A nanobody against a Burkholderiaceae helix-turn-helix regulator

An arginine on one of the target's helices was the most distinctive residue of this site, a positive charge amid leucines, alanines and glutamates. The target was a helix-turn-helix transcriptional regulator from Burkholderiaceae, possibly just one domain of it, and the binder was a nanobody (VHH), numbered here sequentially along its chain. Every structure and binding outcome below was computed, and none was measured.

Target sequence: MNSNDDDALGALEMRMRAIVAENIRAARARRALSQDEMAELAGVHRNYLGSIEREQRNISIESLCKLALALGCEPFELLQTDFTPRRQ

Starting nanobody: QVQLVESGGGLVQAGGSLRLSCVVSGSFSVIVIMGWYRQAPGKQRELVAAITGGGRLNYVDSVKGRFTISKDNAKKTVYLQMNSLKPEDTADYFCNLIVYSGGPLDVWGQGTQVTVSS

Predicted starting complex, target first:
């Protein structure tokens, strides 16, 4: 059984994975980019992006910045719960 | 602050060629991604071609071998050379830049119409 600190960490990580995944999916869709196109433009592996969007992987700071640059937004915007994707 | 001016669209016969230009003006530090998108009537906008500041290229499959994206950094201009045009290429073509200027900015042009007659 995990300690209270381990339970809180896991819950926070799950929530952040979901926020990041939703924001990336929404921003990519508004630009009409496939996962393959997005990954190519951002310089990340397509399977890695897919894993992030399925909430199956923690995103590195490096990858967060690469994706934010390719989407034309600040990295912190991809961490917000009320993110509005930038222009299509 | 940053503006795009597109030109080069028009009416052309199938098999013909057109060259689209997108001139970038205003102040920014670096261009991150330069791209052309297109939107045909009743369809969603799609990426046609893009080039990153580092030179990575992406083309939609339907234009590979026929279209070439290029840039002239001195003129701050992005080009799309469109050869062997087909009626299916008929669309509004939009220049898109992602630039860094104190932060990333996503900038779009007004579009230029390309009509390919059979």
């Amino acid at each position: 059984m995990n300690s209270n600190d381990d339970d809180a960490l896991g819950a926070l990580e799950m929530r952040m994975r979901a926020i990041v995944a939703e924001n990336i999916r929404a921003a990519r869709a508004r630009r009409a980019l496939s996962q393959d196109e997005m990954a190519e433009l951002a310089g990340v592996h397509r399977n890695y992006l897919g894993s992030i969007e399925r909430e199956q992987r923690n995103i590195s700071i490096e990858s967060l910045c690469k994706l934010a640059l390719a989407l034309g937004c600040e990295p912190f915007e991809l961490l917000q719960t009320d993110f509005t994707p930038r222009r299509q | 602050q940053v503006q795009l001016v597109e030109s080069g669209g028009g009416l052309v016969q199938a098999g013909g060629s057109l060259r689209l230009s997108c001139v970038v003006s205003g102040s920014f530090s670096v261009i991150v991604i330069m791209g052309w998108y297109r939107q045909a009537p009743g369809k969603q906008r799609e990426l046609v071609a893009a080039i990153t500041g580092g030179g990575r290229l992406n083309y939609v499959d339907s234009v590979k071998g026929r279209f070439t994206i290029s840039k002239d950094n001195a003129k701050k201009t992005v080009y799309l050379q469109m050869n062997s045009l087909k009626p299916e290429d008929t669309a509004d073509y939009f220049c898109n830049l992602i630039v860094y200027s104190g932060g990333p900015l996503d900038v779009w042009g007004q579009g230029t119409q390309v009509t390919v007659s059979s």

In the starting model, target R31 made hydrogen bonds with the binder's Y37 and N96 and a salt bridge with its D106. Binder V32 and I33, in CDR1, lay against target L69 and against L41 and A70, respectively. Framework L47 covered target L33 and E37, while R56 and N58 of CDR2 met target E40. In CDR3, I98, Y100 and P104 spread over the target's helix end and adjoining loop, from L69 to E74. Each variant was built on the best design so far, the current lead, and compared with it.

1. I98D and P104Y, made together in CDR3, were predicted to impair binding severely. I98 had rested on target A70, L71 and G72, and P104 on L69 and G72 through E74. The variant could not be placed reliably, so its contacts were unknown. Burying a carboxylate or crowding in an aromatic ring could each have been costly, and the starting design remained the lead.

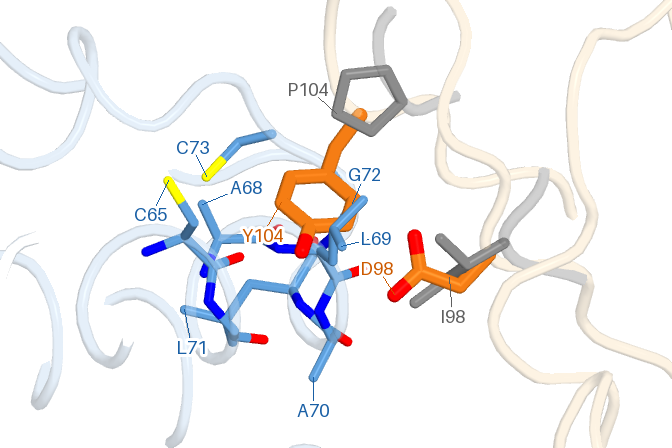
I98D and P104Y laid onto the earlier design's pose near target L69 to C73, with old side chains gray, new ones orange and target residues blue. Throughout, dashed lines are the polar contacts of just the one model drawn; the text follows the consensus of the predictions, so the two can differ.

2. P104V alone was favored by the calculation and became the current lead. Valine kept the packing on target G72, C73 and E74, gave up L69, and added a backbone hydrogen bond to E74. Proline has no amide hydrogen to donate, so freeing that group was a plausible source of the gain. Elsewhere, binder D106 settled against G72, while Y37 lost its bond to target R31 and I98 left A70.

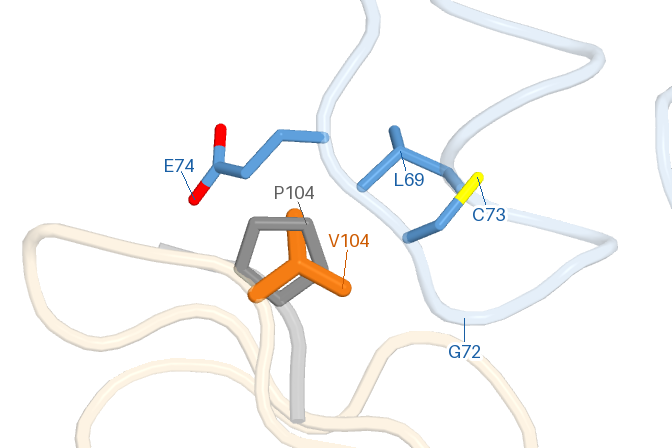
P104V beside target L69, G72, C73 and E74.

3. L57I, in CDR2, left predicted binding essentially unchanged. Both isomers only grazed target E40, so moving the branch point had little to act on. The lead kept its leucine.

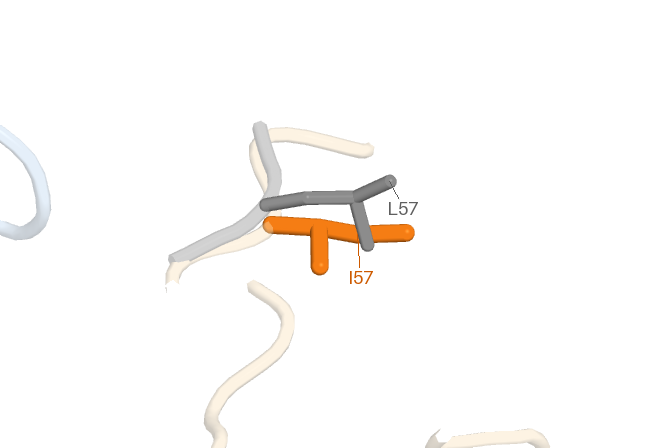
L57I, with no target residue near enough to draw.

4. With V104I, the calculation found little difference. Isoleucine retained valine's loop contacts and backbone bond to target E74, reached L69, and added a backbone bond to R86. These extra contacts brought no evident benefit, suggesting that either β-branched side chain sufficed. Valine stayed.

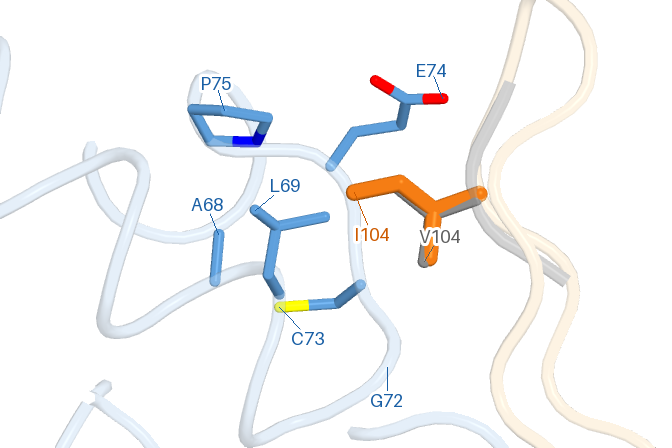
V104I among target A68, L69 and G72 to P75.

5. I33T in CDR1 and T52S in CDR2 were together strongly disfavored by the calculation. I33 had packed on target L41 and A70, and T52 on L41, but no dependable pose emerged for the variant. Both changes removed carbon from around the same leucine, which probably weakened a hydrophobic patch. Their separate costs were unknown, and neither was kept.

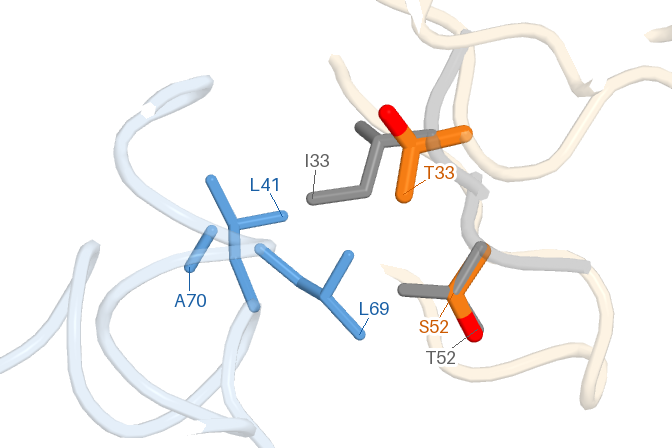
I33T and T52S laid onto the earlier design's pose, with target L41, L69 and A70.

6. The single change I98M was computed to be highly unfavorable and was dropped. In the lead, this CDR3 isoleucine sat on target G72, whereas the methionine variant found no convincing placement. A glycine lets a partner approach the backbone closely, and a compact, branched residue may have fitted there better than a long, flexible one. Hydrophobicity alone was apparently insufficient.

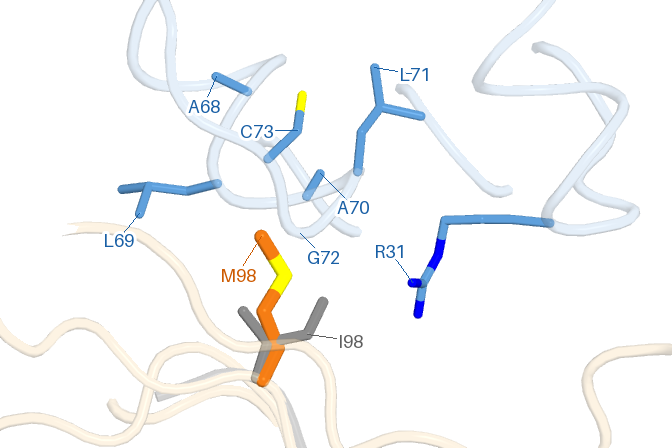
I98M laid onto the earlier design's pose, near target R31 and A68 to C73.

7. R56M, in CDR2, was predicted to bind about as well as the lead. Arginine had donated hydrogen bonds to the backbone of target E40 and L41, and methionine simply lay against E40. Either those bonds were worth little or the packing made up for them. Arginine was retained.

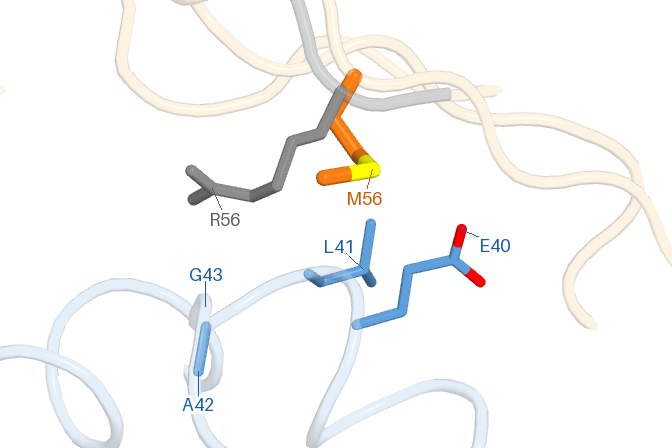
R56M next to target E40, L41, A42 and G43.

8. L57M was computed to be neutral and was not adopted. Methionine, like leucine, hardly brushed target E40, as befitted a position on the margin of the interface.

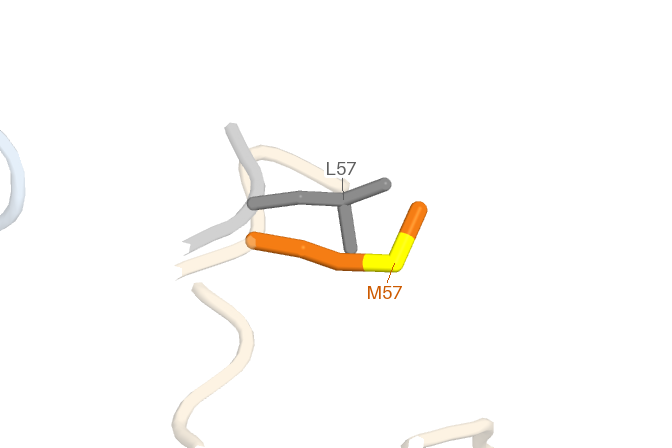
L57M, with no target residue within drawing range.

9. S29D, in CDR1, made no appreciable difference to the modelled interface. Neither residue held a lasting contact with the target, so the new charge presumably faced solvent. Binder Y37 regained its hydrogen bond to target R31, without an overall gain, and serine stayed.

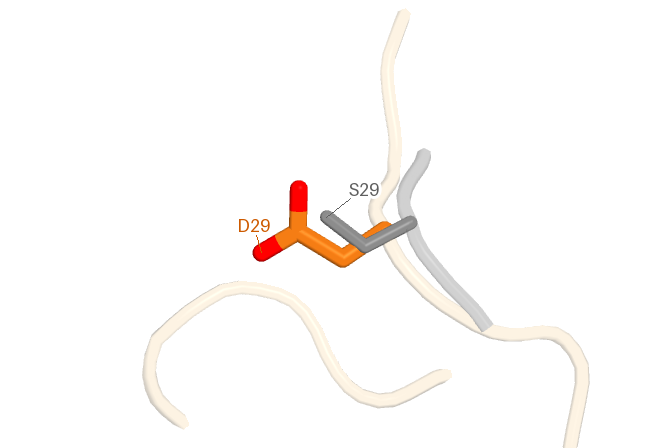
S29D, with no target residue close enough to show.

10. T52I was predicted to improve binding and was carried forward. Threonine had touched only target L41, while isoleucine packed on both L41 and E40. Exchanging a hydroxyl for more hydrocarbon probably gave better cover to the leucine and the glutamate's aliphatic stem. Binder L47 also reached L41, I98 reached L69, and Y37 bonded to target R31 again, although I33 lost A70.

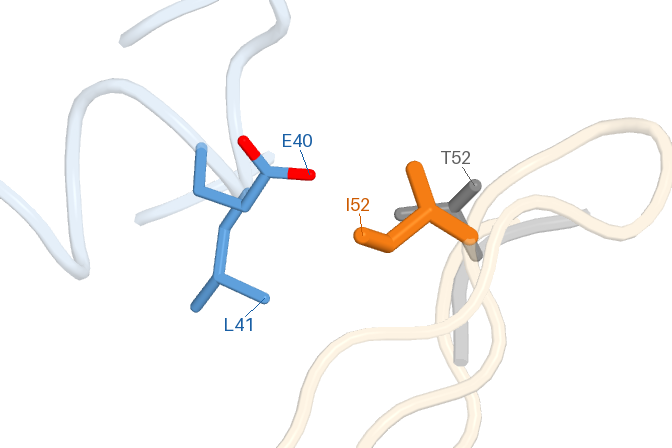
T52I against target E40 and L41.

11. The binder's I31V, in CDR1, was neither favored nor disfavored by the calculation. Neither side chain engaged the target consistently. Binder I33 recovered target A70 and framework Q44 touched A32, but these shifts did not add up to an advantage, and the lead was unchanged.

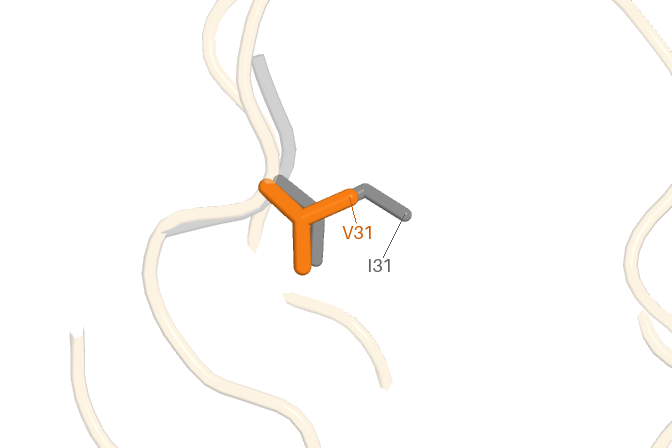
Binder I31V, with no target residue near enough to include.

12. When N58Y in CDR2 was combined with G103P in CDR3, the modelled interface improved, and both entered the lead. Asparagine had packed only on target E40; tyrosine lay across E37 and E40 and hydrogen-bonded to E37. A ring tipped with a hydroxyl suits glutamates, covering their stems while bonding to a carboxylate. Position 103 only skimmed target E74 before and after, though proline may have stiffened the loop. Binder I98 lost its contacts with L69 and A70. The tyrosine offered the more visible explanation, but neither change was tested alone.

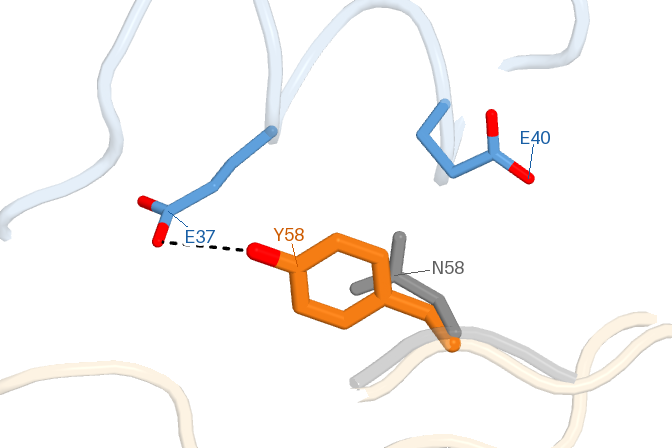
N58Y with target E37 and E40.

13. D106F, in CDR3, was predicted to bind far more weakly. Phenylalanine still packed on target G72 and lay against R31, but the salt bridge was gone, as was binder N96's hydrogen bond to that arginine. Binder Y37 and L47 also came away from target L33 and E37, respectively, although I98 regained L69 and A70. The arginine seemed to need a charged partner more than a nonpolar cover, and aspartate stayed.

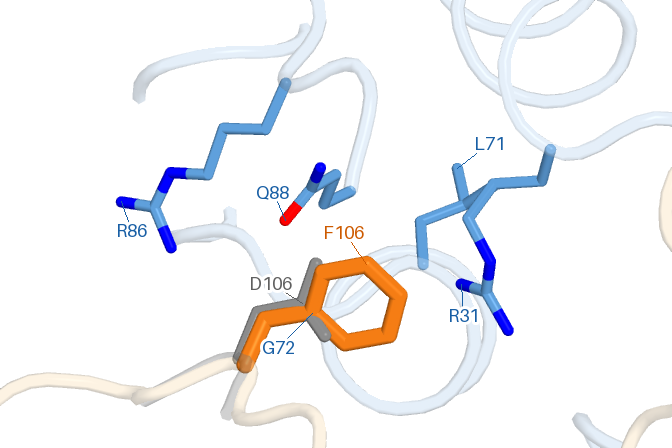
D106F amid target R31, L71, G72, R86 and Q88.

14. N96G, also in CDR3, was heavily disfavored by the calculation. The asparagine had hydrogen-bonded to target R31, and without it the model gave no trustworthy pose. Glycine removed that partner and may also have loosened the base of the loop. The change was discarded.

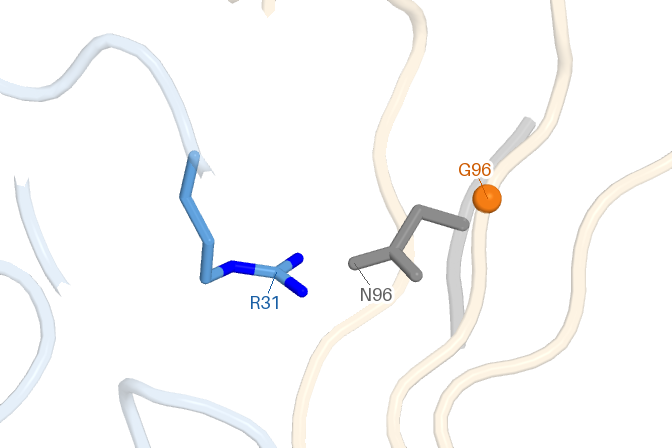
N96G beside target R31.

15. With G102Y, the modelled interface deteriorated sharply. This CDR3 glycine had scarcely met target E74, whereas tyrosine packed on it, as did the neighboring P103. Binder I98 gained target A70, but Y37 lost L33 and I52 lost E40. The contacts did not readily explain so large a penalty; the loop may have needed glycine's backbone freedom. G102 was kept.

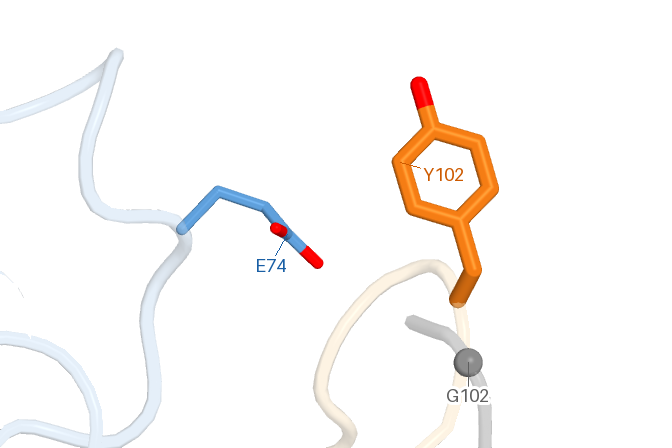
G102Y next to target E74.

16. L57M, tried again on the newer lead, left predicted binding much as it was. Leucine's glancing contact with target E40 disappeared, and binder I52 also lost E40, at no clear cost. Leucine again remained.

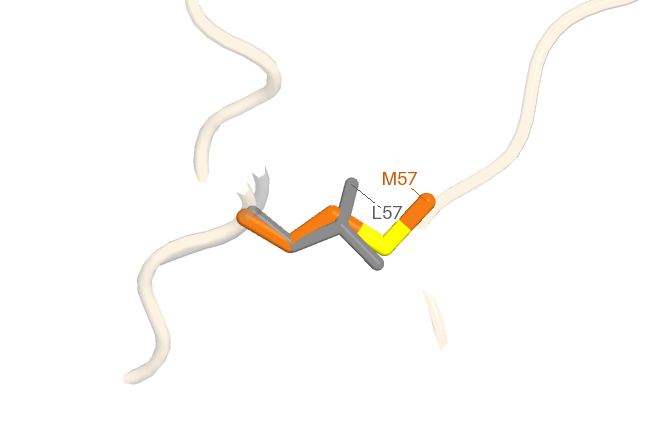
L57M in the newer lead, with no target residue close enough to draw.

17. The pair R56Y and N96D was computed to be unfavorable and was not kept. In this lead R56 bonded to the backbone of target E40 and formed a salt bridge with it, while tyrosine offered only a hydrogen bond to E40. D96 turned the hydrogen bond with target R31 into a salt bridge. Binder I52 lost E40, and I98 gained L69 and A70. The lost ion pair might have mattered, although methionine had been tolerated at 56 earlier; alternatively, D96 and D106 might have repelled each other around one arginine. The two effects could not be separated.

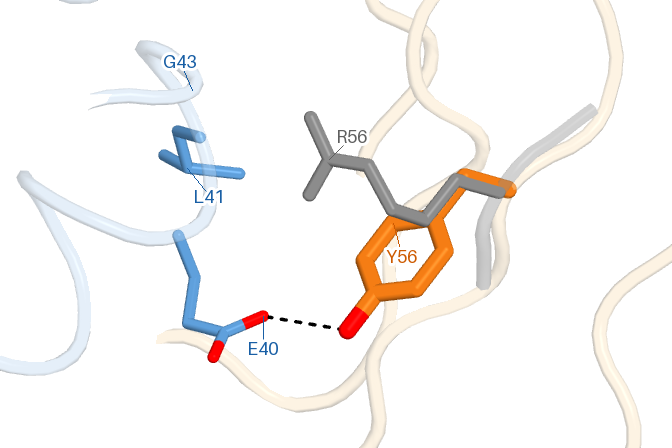
R56Y near target E40, L41 and G43.

The best design overall was variant 12, carrying T52I, N58Y, G103P and P104V. It was predicted to bind much more tightly than the starting nanobody, though confidence in its modelled interface was only moderate.

Final nanobody: QVQLVESGGGLVQAGGSLRLSCVVSGSFSVIVIMGWYRQAPGKQRELVAAIIGGGRLYYVDSVKGRFTISKDNAKKTVYLQMNSLKPEDTADYFCNLIVYSGPVLDVWGQGTQVTVSS

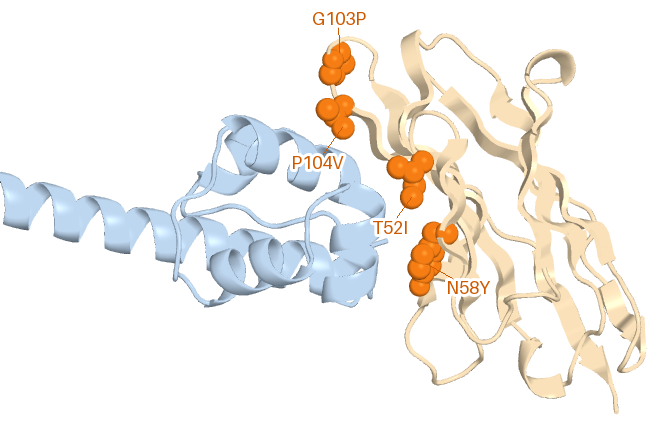
The whole final complex, with the target pale blue, the binder pale orange and side chains that differ from the start as orange spheres.

The predictions favored a binder that met target R31 with polar partners: an aspartate at 106 and an asparagine at 96, accompanied by Y37. Around target L41 they favored aliphatic cover from I33, L47 and especially an isoleucine at 52. Target E37 and E40 were met by Y58 and R56, with the caveats that the tyrosine arrived together with P103 and that methionine could stand in at 56 in an earlier lead. Along target L69 to E74, where binder V32 also lay, the calculation preferred isoleucine at 98 and a β-branched residue at 104 whose backbone could bond to E74.

The changes to avoid, on these predictions, were phenylalanine at 106, glycine at 96, methionine at 98 and tyrosine at 102, along with the pairs I33T with T52S, I98D with P104Y, and R56Y with N96D. Binder positions 29, 31 and 57 tolerated the changes tried but offered nothing. Extra contacts alone were a poor guide, and the models favored close nonpolar packing that left the polar partners of target R31 in place.